# Mutating a minibinder against a DUF1931 family protein

The binder covers a mixed surface on the DUF1931 family protein of Actinacidiphila oryziradicis: a helical face where acidic side chains flank a tyrosine and a leucine, next to a proline-containing loop.

Target: MPVMAVSRFERFFRVAAELDVDKSDLKRYNDFISEKLYDLLLIAEATAKANGRDVLAPWDLPISKGLQESIHRFRDIDQEVELAPILQQLATYPPMDRAPSEETEARFPEIVGGLSLALAHAFKIIDPGVKNPQTKHWERAIAIFDLLL

Starting binder, 94 residues: RLERLAEEALSPEFRAAARGREIAELVAEGGPEVQREIRRVARKMARYLADSSRKHKIAYVRWFVRRLERRGLPLSDRQIKALLFLALDGRRLN

Structure prediction before any mutation:
Amino acid sequence: MPVMAVSRFERFFRVAAELDVDKSDLKRYNDFISEKLYDLLLIAEATAKANGRDVLAPWDLPISKGLQESIHRFRDIDQEVELAPILQQLATYPPMDRAPSEETEARFPEIVGGLSLALAHAFKIIDPGVKNPQTKHWERAIAIFDLLL
Amino acid sequence: RLERLAEEALSPEFRAAARGREIAELVAEGGPEVQREIRRVARKMARYLADSSRKHKIAYVRWFVRRLERRGLPLSDRQIKALLFLALDGRRLN
């Protein structure tokens, strides 16, 4: 990940939740984002299939109320941080039977951004005093997301 | 490599062996972290990929294997064949 991308990441987490997420956490973050985006896409593919479509539309994605709210908050923060272009490069997925439409792919940066905001808040819910999330915080946050996403 | 292992996982010899024992024994070679990750992905494949094409199932297993490798958790050929068998045959991990 480029040096400029690392600084935007650090700024995002500081602004979102007063967290000091550092360079060593980026690998865990990338794995989390990629896995959760793909989880959403798998469900969206099932929805498109059930409705007889060969392409994933934006409404096939299972965006919960909580994730929608996190997406809105991400957009507000990102007006200054400008993390979305970095997230576009990180939002990858393996080949699928049904491809997302161009309109659907255009939403990936904000969806991943909303997940990032939700992750930041999850750390504070798990441990209100945390500044630099540790392995235990990551494991607990990921376990919570596995229940919901 | 993945294509060869996929053909082996579909072979009558491997399928007969897999039917003769619990799939959990086929994946037990790793430590607790590897076993947890394999169980997580097996559940996702059974839940979301059961009706997917063979091509998609193989691509997903390849993606998962590459991700574990980047985390320092490389899988053996035996473990990869077990995952491919689960994905392609549609069985659940007990």
């Amino acid at each position: 990940m480029p040096v400029m991308a690392v600084s935007r990441f650090e700024r995002f987490f500081r602004v979102a939740a007063e967290l000091d997420v550092d360079k060593s956490d980026l690998k865990r973050y990338n794995d989390f984002i990629s896995e959760k985006l793909y989880d959403l896409l798998l469900i969206a593919e099932a929805t498109a299939k059930a409705n007889g479509r060969d392409v994933l539309a934006p409404w096939d994605l299972p965006i919960s109320k909580g994730l929608q709210e996190s997406i809105h908050r991400f957009r507000d923060i990102d007006q200054e941080v400008e993390l979305a272009p970095i997230l576009q490069q990180l939002a990858t997925y393996p080949p699928m039977d049904r491809a997302p439409s161009e309109e659907t792919e255009a939403r990936f940066p904000e969806i991943v951004g909303g997940l990032s905001l939700a992750l930041a808040h999850a750390f504070k819910i798990i441990d209100p005093g945390v500044k630099n999330p540790q392995t235990k915080h990551w494991e607990r946050a990921i376990a919570i997301f596995d229940l919901l996403l | 490599r993945l294509e060869r292992l996929a053909e082996e996982a579909l072979s009558p010899e491997f399928r007969a062996a897999a039917r003769g024992r619990e799939i959990a024994e086929l994946v037990a070679e790793g430590g607790p972290e590897v076993q947890r990750e394999i169980r997580r992905v097996a559940r996702k494949m059974a839940r979301y990929l059961a009706d997917s094409s063979r091509k998609h199932k193989i691509a997903y297993v390849r993606w998962f294997v590459r991700r574990l490798e980047r985390r320092g958790l490389p899988l053996s050929d035996r473990q990869i064949k077990a995952l491919l068998f689960l994905a392609l045959d549609g069985r659940r991990l007990n």

Every structure and binding verdict here comes from computation, not measurement. Each trial mutates the parent sequence, meaning the best design so far. Residues belong to the binder unless marked as the target's.

## Trial 1: L49V+A59G

Is L49V+A59G worth pursuing for binding?

Prediction: Not for binding, which is about unchanged, so the parent sequence stays. Loop residue L49 rests against target L42, and A59 in helix 5 against target P95. Both smaller replacements only graze the target. New contacts, including W63 with target Y93, may offset the lost packing.

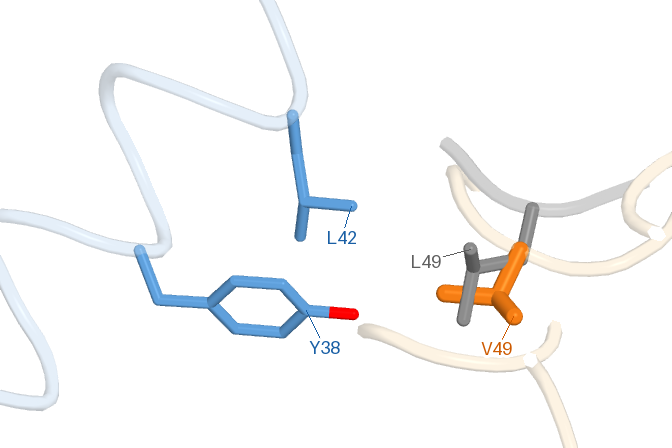
L49V beside target Y38 and L42, with the old side chain gray, the new one orange and target residues blue. Each close-up shows one of several predicted models, with close polar atoms joined by dashes; the text follows the consensus of the predictions, so the two can differ.

## Trial 2: Y48V+S53D

Were the binder to carry Y48V+S53D, how would it fare?

Prediction: Likely far worse than the parent sequence, which is kept. Y48 in helix 4 covers target L42 and I43, while loop residue S53 hydrogen-bonds to target D97. The variant has no reliable placement. Valine may be too short and aspartate may repel target D97, but the effects cannot be separated.

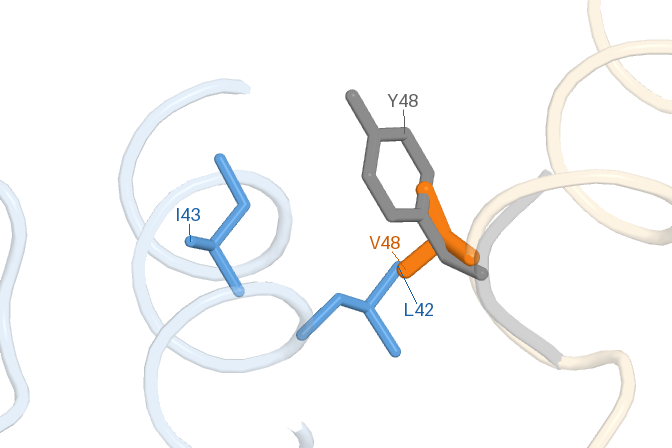
Y48V near target L42 and I43, with the variant laid onto the earlier design's pose.

## Trial 3: L49D+Y60L

Does L49D+Y60L damage binding?

Prediction: It does, severely, and the pair is dropped. In the parent sequence, L49 meets target L42 and Y60 in helix 5 meets target Y38. No convincing complex emerges for the variant. A charge beside a hydrophobic patch, a missing aromatic ring, or both could be responsible.

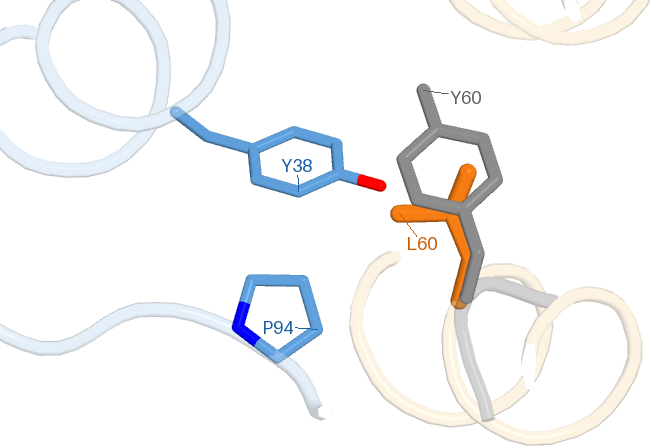
Y60L with target Y38 and P94.

## Trial 4: H56N+W63D

How does H56N+W63D affect the bound state?

Prediction: It is greatly destabilised, so neither mutation is kept. In helix 5, H56 hydrogen-bonds to target Y38, and W63 lies against target S34, Y38 and P94. Trading both rings for small polar groups plausibly strips out central packing, though the variant's position is too uncertain to show this.

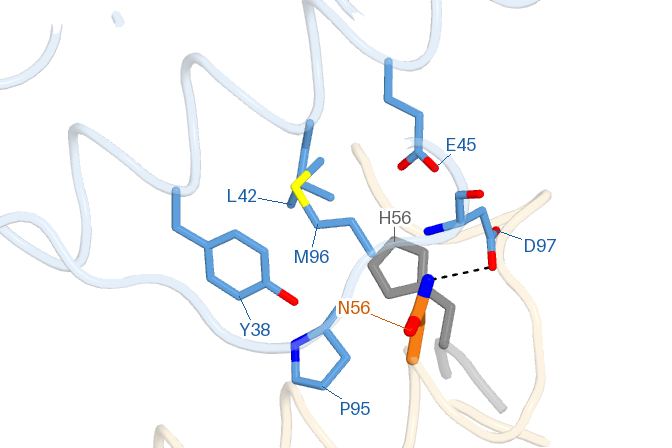
H56N among target Y38, L42, E45, P95, M96 and D97.

## Trial 5: A59G

Is A59G alone worth pursuing?

Prediction: Yes, it is expected to bind better and becomes the parent sequence. Losing the methyl group leaves only a light touch on target P94 and P95, while W63 gains target Y93 and K44 gains target L42. Glycine may let helix 5 settle against the target's loop. By inference, L49V cancels this benefit in trial 1.

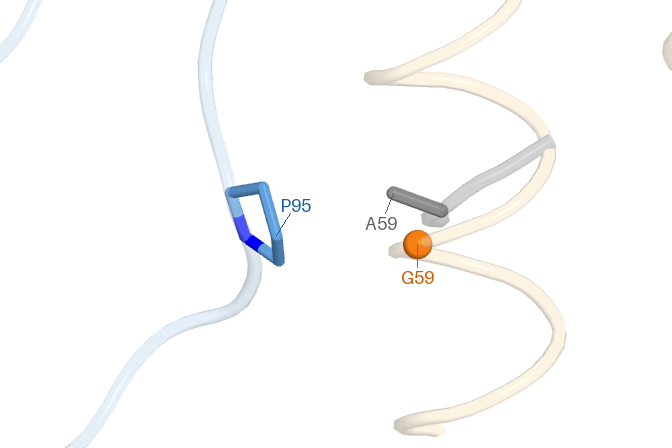
A59G beside target P95.

## Trial 6: Y48H+S52M

How would a binder carrying Y48H+S52M fare?

Prediction: Likely worse than the parent sequence, which stands. Y48 now only brushes target L42 and I43, and histidine brushes just the former. In the loop, M52 exchanges serine's faint contact with target D97 for packing against target E45. K44 loses target L42, which may contribute to the decline.

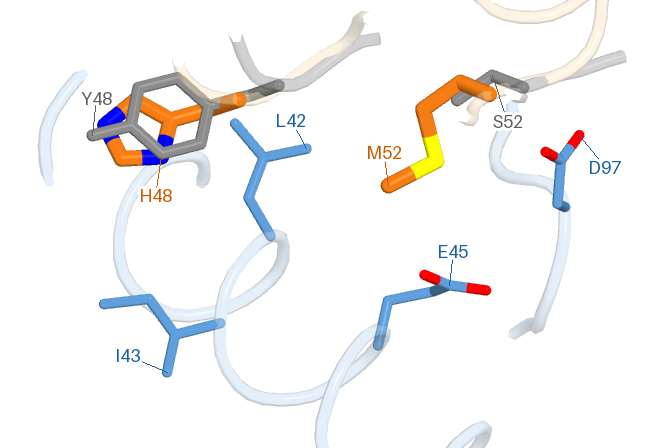
S52M and Y48H with target L42, I43, E45 and D97.

## Trial 7: A28R+F64K

Does A28R+F64K harm binding?

Prediction: It doesn't; modelled binding improves, and both mutations join the parent sequence. Position 28 in helix 3 has no lasting target contact before or after. F64 in helix 5 has none either, but lysine there forms a salt bridge with target E35. That charge pairing is the likelier explanation, although it is not tested alone.

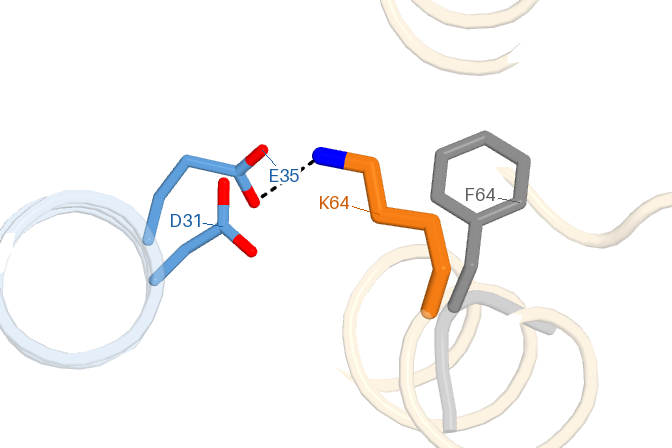
F64K with target D31 and E35.

## Trial 8: S52M+R66E

What is the impact of S52M+R66E on the bound state?

Prediction: It is destabilised, and the pair is set aside. Methionine again shifts the contact at position 52 from target D97 to target E45. Neither residue at position 66 in helix 5 steadily touches the target, but reversing its charge may weaken attraction to this acidic face. Nearby, R67 loses target S34.

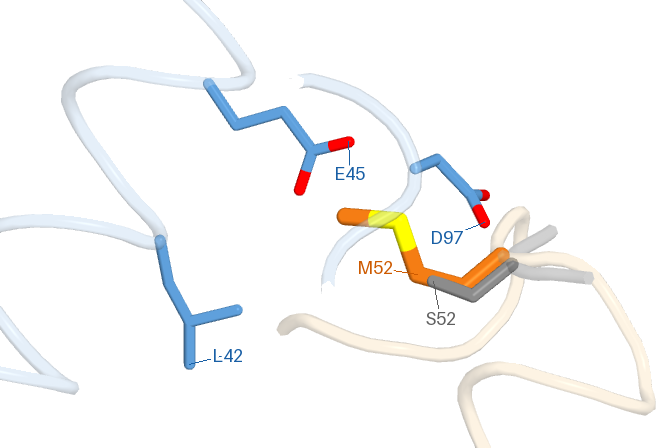
S52M with target L42, E45 and D97.

## Trial 9: K44F

Is the K44F variant worth taking further?

Prediction: No, it is expected to bind worse, so lysine stays. From helix 4, K44 forms salt bridges with target E35 and D39 while lying along target Y38 and L42. Phenylalanine preserves the packing but cannot pair with acids, suggesting that hydrophobic contact alone is insufficient here.

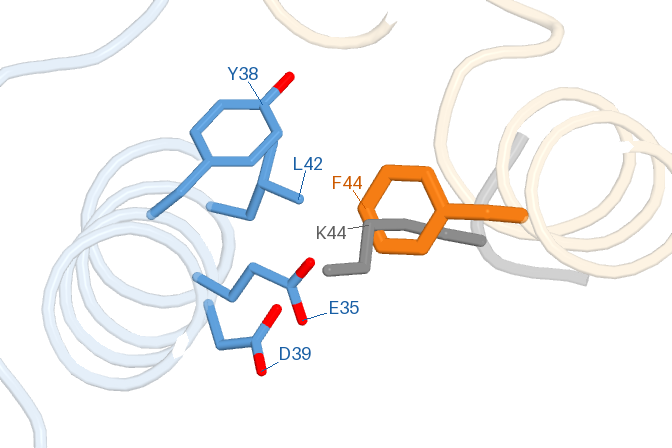
K44F among target E35, Y38, D39 and L42.

## Trial 10: R70S

With R70S, how would the binder compare?

Prediction: Likely on par with the parent sequence, which is retained. Arginine and serine at this helix 5 position both merely skim target K27, so there seems to be little to lose.

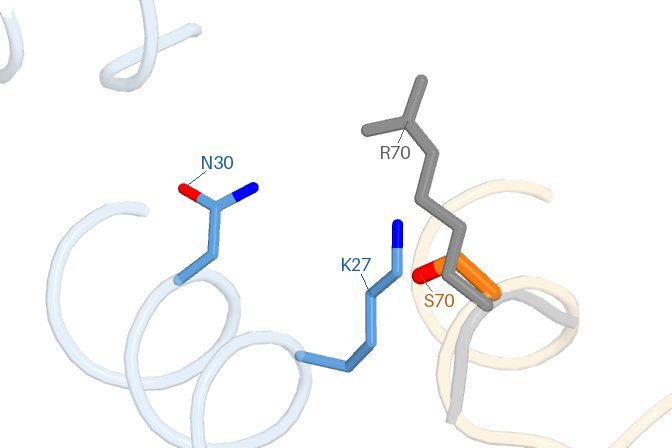
R70S near target K27 and N30.

## Trial 11: Y48H+S52M

Does Y48H+S52M damage binding with A28R+F64K now present?

Prediction: It does; computed binding suffers again, and the pair is discarded. H48 loses tyrosine's slight contact with target I43, and M52 reaches target E45. A new hydrogen bond from Y60 to target E35 apparently fails to compensate.

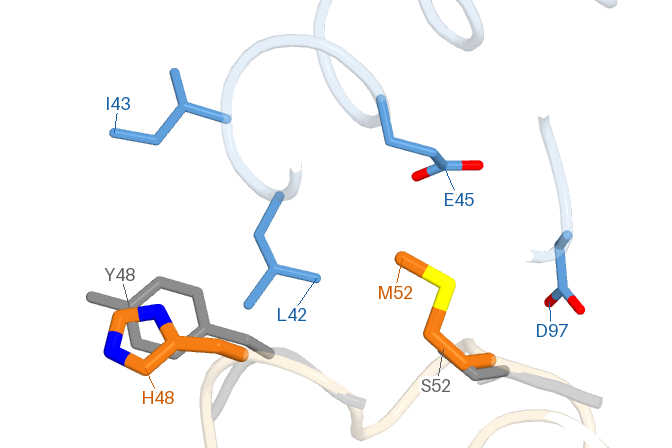
S52M and Y48H beside target L42, I43, E45 and D97.

## Trial 12: V41A+R78A

How would you characterise the effect of V41A+R78A on the bound state?

Prediction: It is stabilised, and both mutations carry forward. Neither position 41 in helix 4 nor position 78 in helix 6 holds a target contact, before or after. R40 regains a salt bridge with target E35, hinting at an indirect effect, but the contacts do not settle the cause.

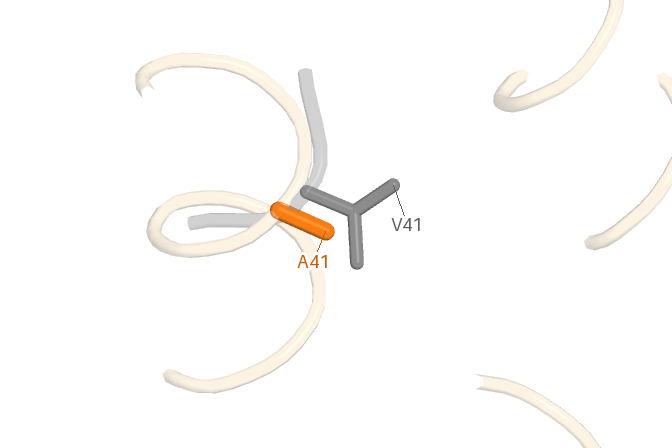
V41A, with no target residue close enough to draw.

## Trial 13: S52V+R67Q

Does S52V+R67Q merit pursuing?

Prediction: No, expected binding is weaker, and the parent sequence stays. R67 in helix 5 bridges to target D31 and E35 and hydrogen-bonds to the former's backbone. Neutral glutamine keeps only packing against target D31. V52, like serine, hardly meets the target, so the lost arginine is the likelier cause.

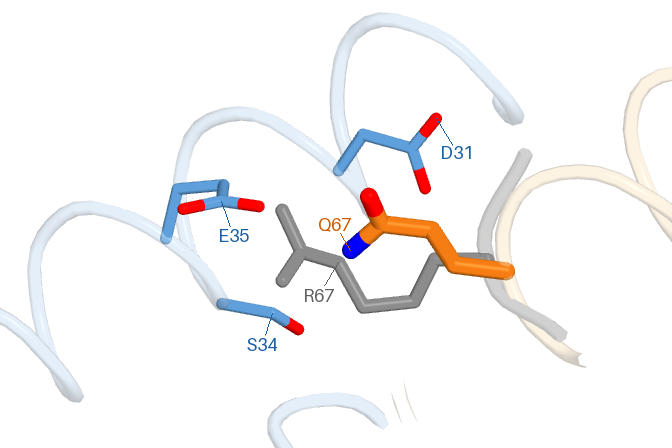
R67Q with target D31, S34 and E35.

## Trial 14: H56Y

Were the binder to carry H56Y, how would it do?

Prediction: Likely worse than the parent sequence, so histidine remains. Tyrosine still contacts target P95 and M96 and adds target D97, but loses the hydrogen bond to target Y38. S53 also loses its hydrogen bonds to target D97, perhaps because the larger ring crowds it out.

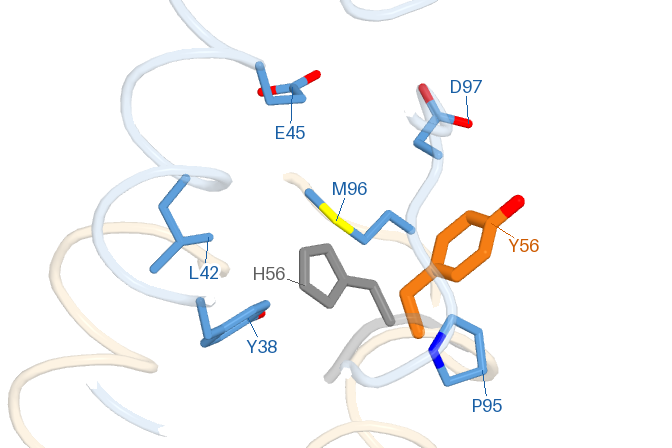
H56Y among target Y38, L42, E45, P95, M96 and D97.

## Trial 15: K44Q+S53N

Is K44Q+S53N damaging to binding?

Prediction: It is, heavily, and neither mutation is adopted. No dependable bound arrangement is found. Glutamine lacks the charge that K44 offers target E35 and D39, and asparagine may not reproduce serine's hydrogen bonds to target D97. Two separate anchors may thus weaken together.

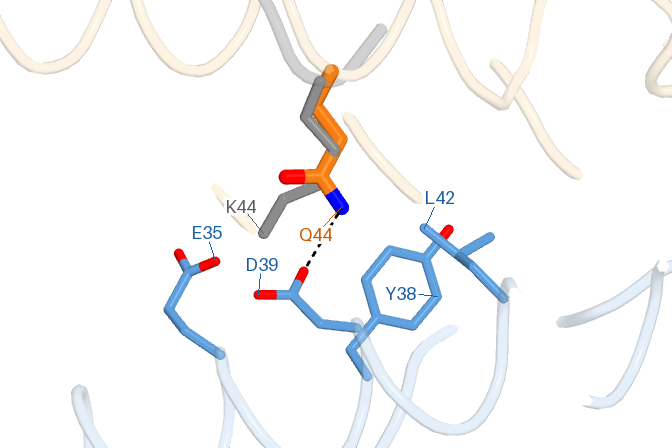
K44Q with target E35, Y38, D39 and L42.

## Trial 16: K44R+R71Q

What does K44R+R71Q do to the bound state?

Prediction: It destabilises it, leaving the parent sequence in place. R44 retains lysine's salt bridges and packing. In helix 5, Q71 replaces a salt bridge to target D31 with a hydrogen bond and gives up target K27 and R28. This points toward R71Q, without excluding a cost from the bulkier R44.

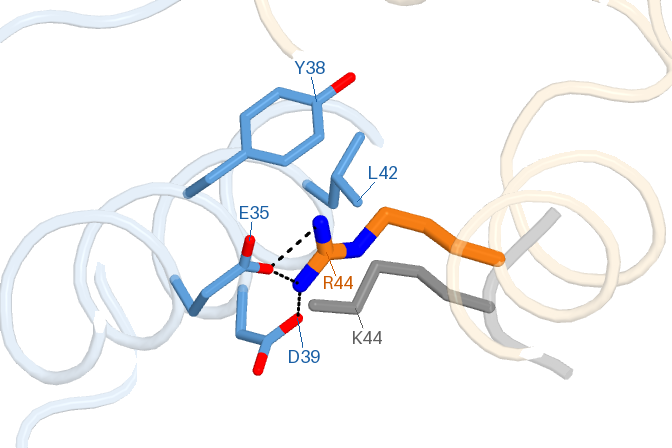
K44R with target E35, Y38, D39 and L42.

## Trial 17: Y48F+Y60L

Is Y48F+Y60L worth pursuing for binding?

Prediction: No, it is expected to bind far worse and is not kept. F48 engages target L42 and I43 more fully than tyrosine, while L60 keeps target Y38 and adds target P94. R71 loses target K27, but these contacts hardly explain so large a drop. Trial 3 shares Y60L, which casts suspicion on it without isolating it.

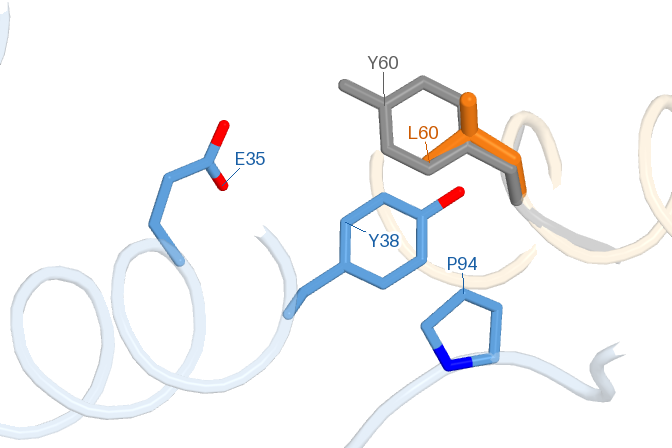
Y60L with target E35, Y38 and P94.

## What this target wants

The best design comes from trial 12 and carries A28R+V41A+A59G+F64K+R78A. It is predicted to bind far better than the start, with a confidently modelled interface.

Final binder: RLERLAEEALSPEFRAAARGREIAELVREGGPEVQREIRRAARKMARYLADSSRKHKIGYVRWKVRRLERRGLPLSDAQIKALLFLALDGRRLN

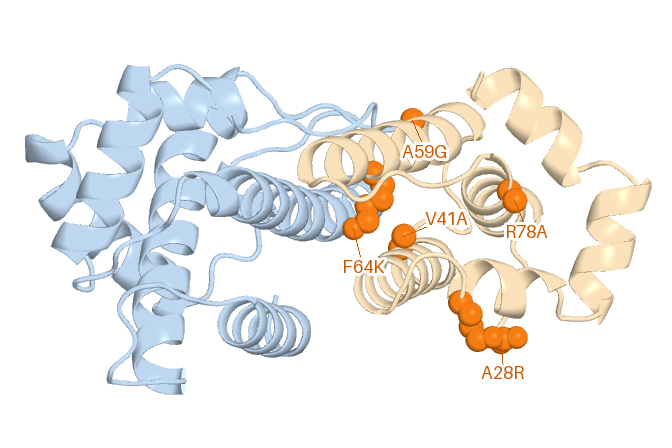
The final complex, with the target pale blue, the binder pale orange and side chains that differ from the start as orange spheres.

The predictions favor long, positive side chains facing the target's acids. R36 pairs with target E139, R40 with target E35 and D146, K44 with target E35 and D39, K64 with target E35, R67 with target D31 and E35, and R71 with target D31.

Around target Y38 and the neighbouring loop, they favor keeping the rings of H56, Y60 and W63, with glycine at position 59 and a small hydrogen-bonding serine at position 53 for target D97. The evidence for S53, Y60 and W63 comes from contacts and paired mutations only.

They disfavor a hydrophobic replacement for K44 and a larger ring at position 56. Less directly, they argue against neutralising R67 or R71, introducing acids near this face, enlarging S52 or replacing Y48. Added packing alone is no assurance of better predicted binding.